# Mutating a nanobody against a DUF2059 protein

The target is a DUF2059 domain-containing protein from Actinomycetes.

Target sequence: MTQTLNAILLDPTRRPAVVTDLQTLVDQEVSDSGGVSGAVIKTGYATVKKVKPGIVTSAVDKMLPDFATALEPFYADYRASAGTDFGAYLSARPAEAANALLGVSDSRANGSSSEAIKKVYAKLRPQGQKNVEEALPRLGRLIDQHAKG

Starting nanobody, numbered sequentially along the chain: EVQLVESGGGLVQAGGSLRLFCAASGFDFDLSVMAWLRQAPGKRREWVADIDIDGDTNYADSVKDRFTISRDNAKNTVSLQMNSLKPEDTAIYFCARLPPKLDEDFVFLYLFYIYWGQGTQVTVSS

Here is the predicted structure of the unmutated complex.
């Protein structure tokens, strides 16, 4: 029996719950953000949700196939390693895992004809990496839960 | 350092007009969508108007035809002309820097680009 992240996360009967759980994960990561950086994130998150209701859920759903593909090598190695906590597995290689996930948005920014999009994206990318690294424990545990069924 | 400083608020009678100004510094103003939002007492912050890098404007239905947003890239300012003011326009008005495109592809990264000023109070008396 082959358990890929695509099979686990994109199953039509499971996908709505996966998207909901990822939305909750984003809420939790924003809520746990601290300091000056955390205040900026909380303000931006609240603004986005008011200006474009539903965009966070829509973004999670739209990007989920690409995220699953980006994490497949990590999940395959994790399964081969007899590990029991995918969150710990990803967090042991945080830059590698975060850059794989950000590769999805990197491709979309690099493909843009807008210099404004490219320039602003490049400025924000280092902070984006740090935030993804911080979310890896929750993300891996979310995946483990859905893999168990 | 990013700064957005709003001015021009005050007390005005219903039917009157005010012009709000926002002085921006510390970032590439020409690459940013600029917006006005407002927060009435006891209410959630709401979007009022925005103006993109090409000068194209969008307005909330509640202010359309009464408010005009404009930008001056040479002076790094954005302004909001508010005509035919109503008591329900009473709020703190905030200038905001938004990313050049806010869509599903970039929303999580662009959260960090969103920045708000401290706001200016507009009070419309009946």
């Amino acid at each position: 029996m082959t358990q890929t992240l695509n099979a686990i996360l994109l199953d039509p009967t499971r996908r709505p719950a996966v998207v909901t759980d990822l939305q909750t994960l984003v809420d939790q990561e924003v809520s746990d953000s601290g300091g000056v950086s955390g205040a900026v994130i909380k303000t931006g998150y609240a603004t986005v949700k008011k200006v474009k209701p539903g965009i966070v859920t829509s973004a999670v759903d739209k990007m989920l196939p690409d995220f699953a593909t980006a994490l497949e090598p990590f999940y395959a190695d994790y399964r081969a390693s007899a590990g029991t906590d995918f969150g710990a597995y990803l967090s042991a290689r945080p830059a590698e895992a975060a850059n794989a996930l950000l590769g999805v948005s990197d491709s979309r920014a690099n493909g843009s004809s807008s210099e404004a999009i490219k320039k602003v994206y490049a400025k924000l990318r280092p902070q984006g990496q740090k935030n993804v690294e911080e979310a890896l424990p929750r993300l891996g545990r979310l995946i483990d839960q859905h893999a168990k069924g | 350092e990013v700064q957005l400083v709003e001015s021009g608020g005050g007390l005005v009678q219903a039917g009157g007009s005010l012009r709000l100004f926002c002085a921006a510094s510390g970032f590439d103003f020409d690459l940013s969508v600029m917006a006005w939002l407002r927060q009435a007492p006891g209410k959630r912050r709401e979007w009022v108007a925005d103006i993109d890098i090409d000068g194209d404007t969008n307005y909330a239905d509640s202010v359309k035809d009464r408010f005009t947003i404009s930008r001056d890239n040479a002076k790094n300012t954005v302004s909001l002309q508010m005509n035919s003011l109503k008591p329900e326009d009473t709020a703190i008005y905030f200038c905001a820097r938004l990313p050049p495109k806010l869509d599903e592809d970039f929303v999580f990264l662009y959260l960090f680009y969103i920045y708000w000023g401290q706001g200016t109070q507009v009070t419309v008396s009946s």

All structures and outcomes here are computed predictions, and none has been measured in the laboratory.

## CDR1 and CDR3 against the target's helices

Does D28V in CDR1, together with Y113E in CDR3, weaken binding?

Prediction: Yes, greatly. Binder Y113 rests against target V120 and L124, while binder D28 has no steady partner. The variant cannot be placed reliably on the target. A charge facing nonpolar residues is a plausible cause, though neither mutation is tested alone. The starting design remains the template, meaning the best design so far, on which each variant is built.

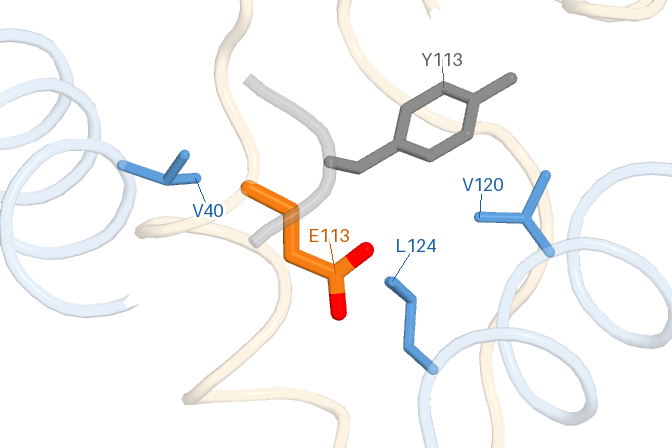
Y113E overlaid on the earlier pose near target V40, V120 and L124, with the old side chain gray, the new one orange and target residues blue. Dashes in these pictures mark polar contacts in a single prediction; some don't hold up in repeat predictions, and the text doesn't count them.

Is L31M in CDR1 with P100M in CDR3 affinity-enhancing, affinity-reducing or affinity-neutral?

Prediction: Strongly affinity-reducing. Binder L31 touches target A116 and K119, and binder P100 covers target A116, I117 and V120. With two flexible methionines, no dependable binding mode emerges. Losing proline's restraint on the loop may contribute.

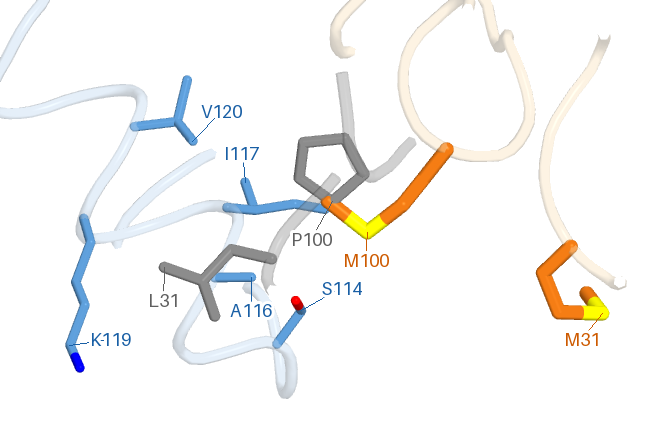
L31M and P100M beside target A116, I117, K119 and V120.

A quick check on L109V with Y113V, both in CDR3: gain, loss or wash?

Prediction: A large loss. Binder L109 meets target Y121, L124 and R125, adjoining the patch under binder Y113. The variant's position on the target is uncertain. Valine is still hydrophobic, but may be too short at one or both sites.

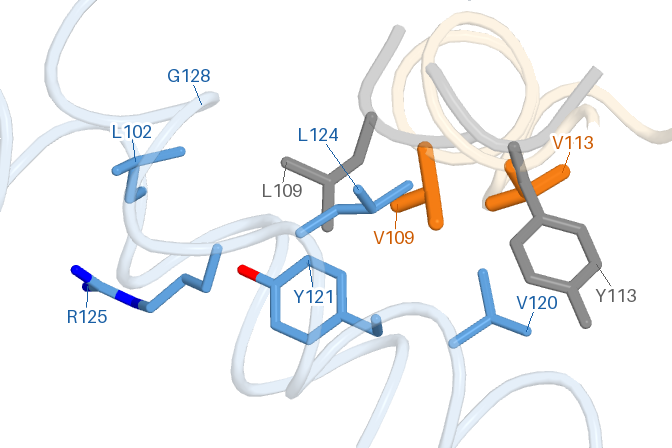
L109V and Y113V near target V120, Y121, L124 and R125.

How would Y110F with F112Y, both in CDR3, change engagement with the target?

Prediction: They strengthen it, and this variant becomes the template. Binder F110 gives up tyrosine's hydrogen bond to the target I117 backbone but packs against that residue, while keeping target V120, Y121 and L124. Binder Y112 retains target I41, Q127 and N131 and adds a hydrogen bond to N131. Removing one hydroxyl, adding the other, or both could explain the gain.

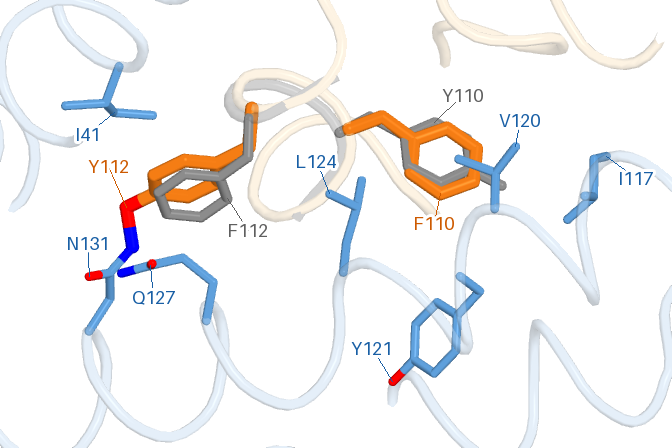
Y110F and F112Y among target I41, I117, V120, Y121, L124, Q127 and N131.

## CDR3 beside target K52 and K62

How does L102I alter the way the binder recognises the target?

Prediction: Recognition is essentially unchanged, so the template stays. Both residues touch target V48 and form a backbone hydrogen bond to target K52, which probably depends little on side-chain branching. Isoleucine also leans on K52, without evident benefit.

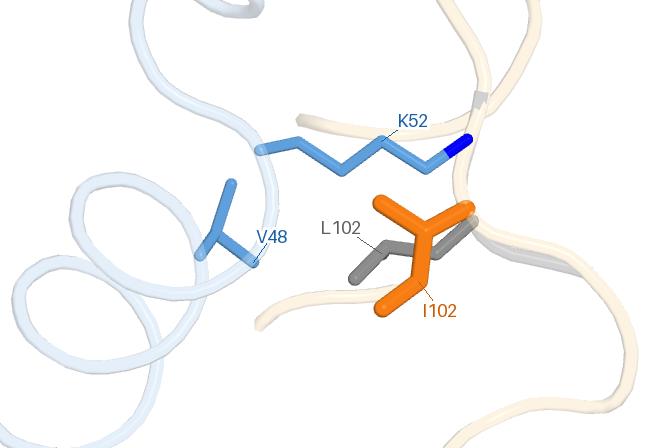
L102I beside target V48 and K52.

Does E104D give better affinity than the template has?

Prediction: No, about equal affinity, and E104 is kept. Either acid hydrogen-bonds to target S58 and lies against S58 and A59. The shorter aspartate adds a salt bridge to target K62, whose value may be offset by the cost of taking water away from the charges.

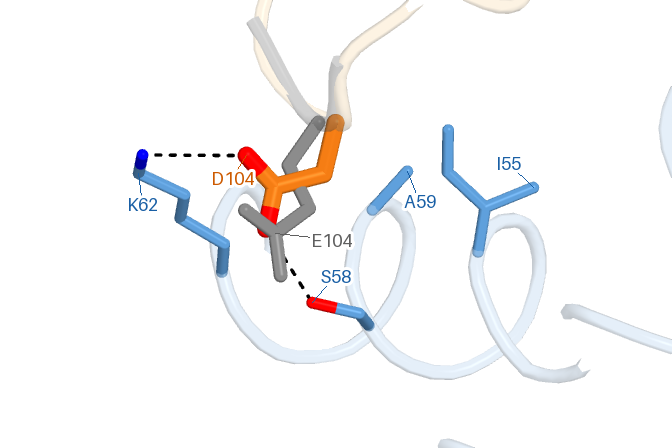
E104D near target I55, S58, A59 and K62.

## The hydrophobic stretch of CDR3

Does F110L weaken binding?

Prediction: Yes, severely. The binder's ring covers target I117, V120, Y121 and L124, whereas leucine loses Y121 and only grazes the others. New contacts elsewhere, with target V51 and G128, do not compensate. This patch seems to need a ring's breadth as well as hydrophobicity.

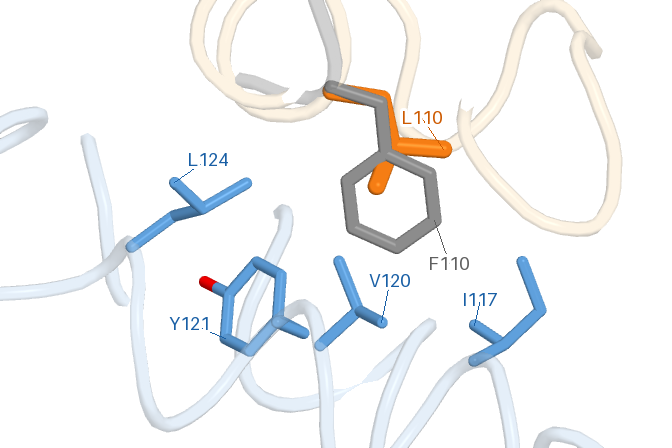
F110L against target I117, V120, Y121 and L124.

Is F108V with L111E affinity-enhancing, affinity-reducing or affinity-neutral?

Prediction: Sharply affinity-reducing. Binder F108 reaches target V26, V56, A59 and V60, and binder L111 lies along target I41, G44, Y45 and V48. The variant yields no trustworthy complex. Shrinking one side chain and charging the other could each disrupt nonpolar packing.

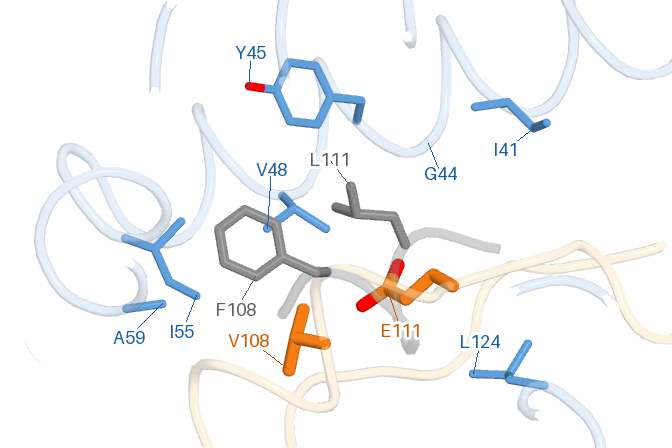
F108V and L111E near target I41, Y45, V48, I55 and A59.

And Y112P: gain, loss or wash?

Prediction: A gain, and this variant becomes the template. Proline keeps only target I41, giving up Q127 and N131 along with the hydrogen bond, and binder F110 loses target I117. These contacts do not explain the improvement. Proline may help hold the loop in its bound shape.

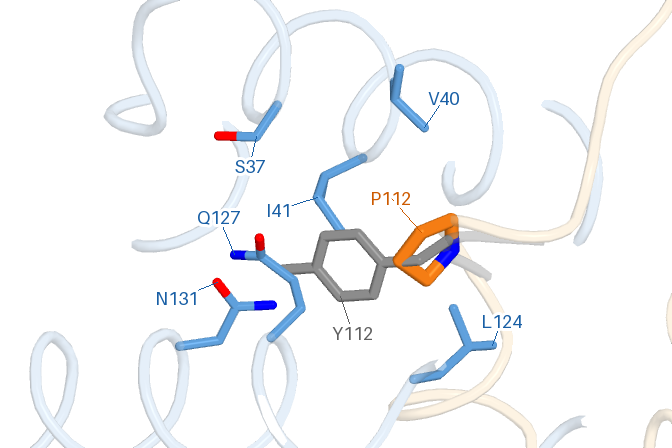
Y112P near target S37, V40, I41, Q127 and N131.

How would L111I change the binder's engagement?

Prediction: It leaves engagement much the same, and L111 stays. Isoleucine keeps target I41 and Y45 and trades V48 for G44, while binder P112 slips off I41. This surface appears to tolerate a reshaped nonpolar side chain.

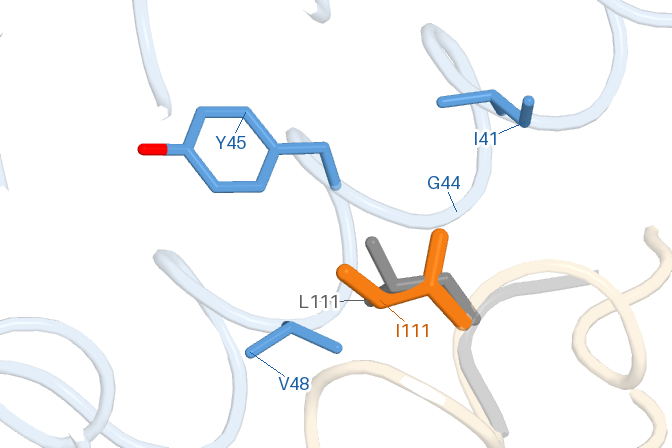
L111I along target I41, G44, Y45 and V48.

How does F108S alter recognition of the target?

Prediction: Recognition worsens. In this template, binder F108 sits among target V26, V56, A59, V60 and M63. Small, polar serine makes no lasting contact, presumably leaving that hydrophobic pocket unfilled. A new hydrogen bond from framework W116 to target T47 does not make up the difference.

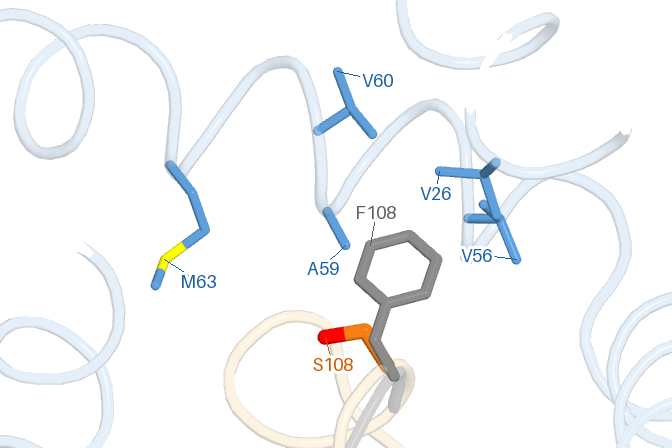
F108S with target V26, V56, A59, V60 and M63.

Does F108L with I114A give better affinity than the template has?

Prediction: No, poorer affinity. Within that same pocket, leucine reaches only target V26, while alanine preserves the contacts of binder I114 with target G44 and T47. Extra contacts form elsewhere, with target A46 and V51. Underfilling the pocket would agree with F108S, but I114A may share the blame.

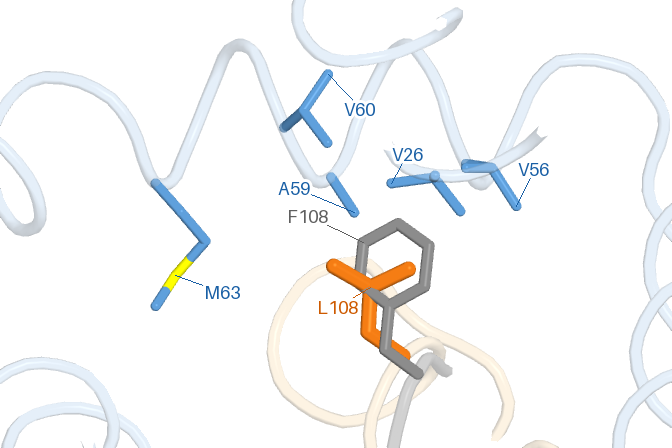
F108L among target V26, V56, A59, V60 and M63.

Does F110E weaken binding?

Prediction: Yes, by a wide margin. Of the ring's target partners V120, Y121 and L124, glutamate keeps only L124. Binder L111 and P112 also lose target I41. A carboxylate is probably costly to bury against this largely nonpolar patch.

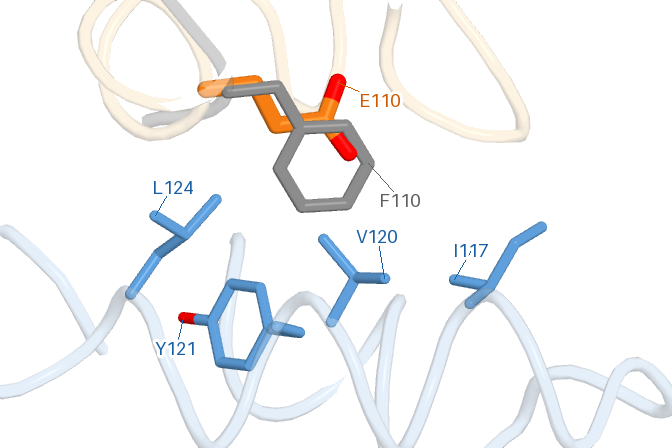
F110E facing target I117, V120, Y121 and L124.

Is F110W affinity-enhancing, affinity-reducing or affinity-neutral?

Prediction: Affinity-reducing, though less so than leucine or glutamate. Tryptophan keeps phenylalanine's partners and adds target I117. Other contacts shift: binder L102 gains target V51 and K52, but binder E104 loses target I55 and K62, and binder L111 loses target I41. The larger ring may fit only by displacing the surrounding loop.

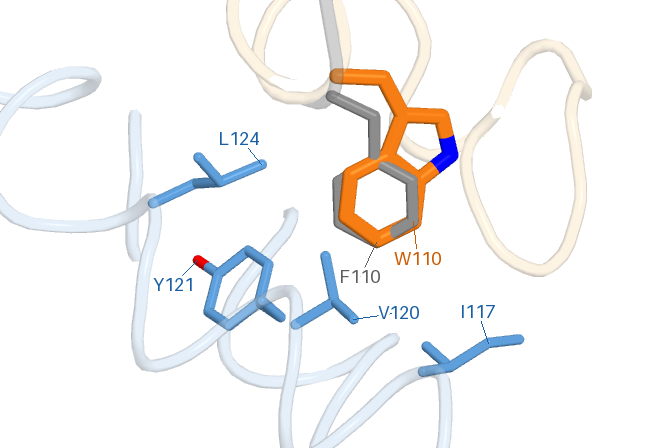
F110W against target I117, V120, Y121 and L124.

## Loop contacts around target G44 and A116

A quick check on K101R with I114T, both in CDR3: gain, loss or wash?

Prediction: A large loss. Arginine still touches target I117, and threonine still meets target G44 and T47. Elsewhere, binder E104 and L111 lose target I55 and I41 respectively, and framework W47 gains target V51. These modest shifts neither explain so large a drop nor single out one mutation.

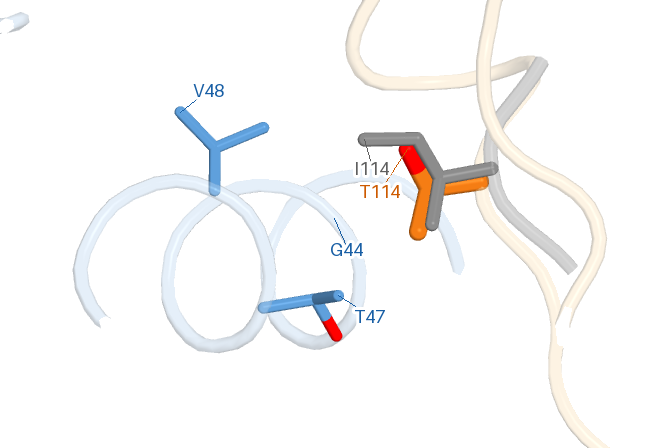
I114T beside target G44, T47 and V48.

How would L31W in CDR1 with D105R in CDR3 change engagement?

Prediction: They weaken it. Binder D105 forms salt bridges with target K62 and R108. Arginine still lies against R108 but loses both bridges, bringing like charges together. Tryptophan keeps target A116 and K119 but loses V120, so the charge reversal is a likely contributor without being an isolated cause.

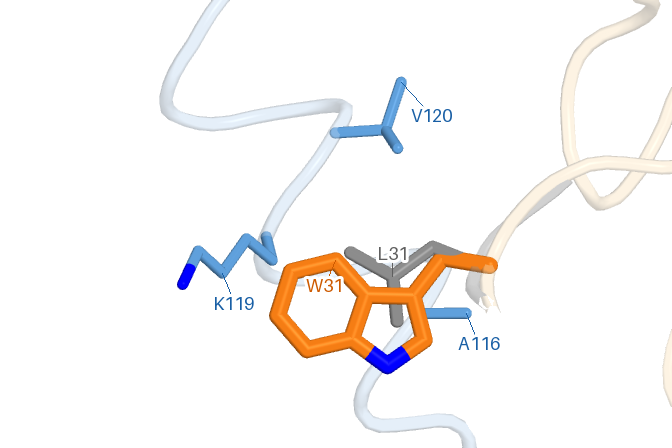
L31W beside target A116, K119 and V120.

How does L111M in CDR3 alter recognition?

Prediction: Recognition is about the same, and the template is kept. Methionine holds target Y45 and gains G44 while releasing I41 and V48. As with isoleucine, nonpolar bulk seems to matter more here than the exact partners.

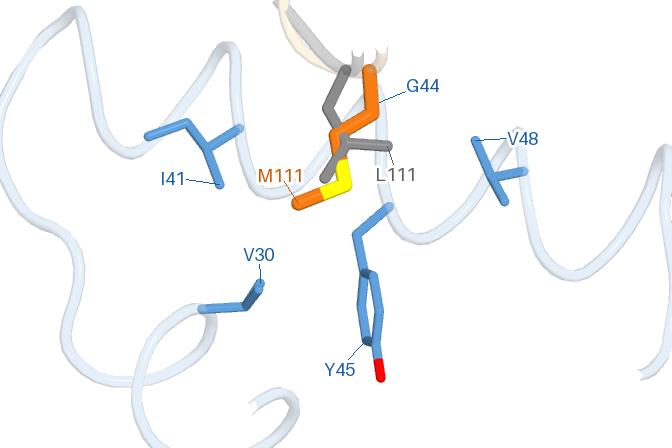
L111M near target V30, I41, G44, Y45 and V48.

## The whole interface

The best design carries Y110F and F112P, the latter reached by way of tyrosine. It is predicted to bind far better than the starting nanobody, with a confidently modelled interface.

Final sequence: EVQLVESGGGLVQAGGSLRLFCAASGFDFDLSVMAWLRQAPGKRREWVADIDIDGDTNYADSVKDRFTISRDNAKNTVSLQMNSLKPEDTAIYFCARLPPKLDEDFVFLFLPYIYWGQGTQVTVSS

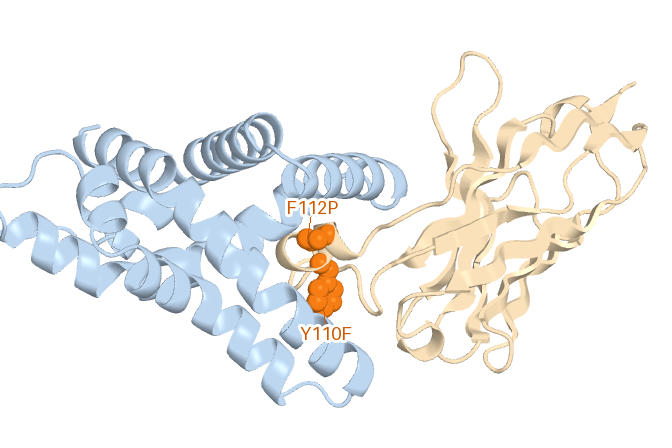
The final complex, with the target pale blue, the binder pale orange and the side chains that differ from the start as orange spheres.

The predictions favor a hydrophobic CDR3 laid against the target's helices and anchored by two phenylalanines. Binder F108 fills the pocket of target V26, V56, A59, V60 and M63, and every variant with a smaller residue there fares worse. Binder F110 covers target V120, Y121 and L124, where leucine, glutamate and tryptophan all fall short. Proline is preferred to tyrosine at binder position 112, despite touching less of the target.

Other binder positions allow some choice: leucine, isoleucine or methionine at 111, leucine or isoleucine at 102, and either acid at 104. Evidence from paired mutations more tentatively favors keeping binder D105 opposite target K62 and R108, along with binder L31, P100, K101, L109, Y113 and I114. The same holds for binder D28, which pairs with target K123 in the final model.

The predictions argue against shrinking the aromatic anchors, placing charges on the nonpolar patches, or assuming that an added contact means tighter binding.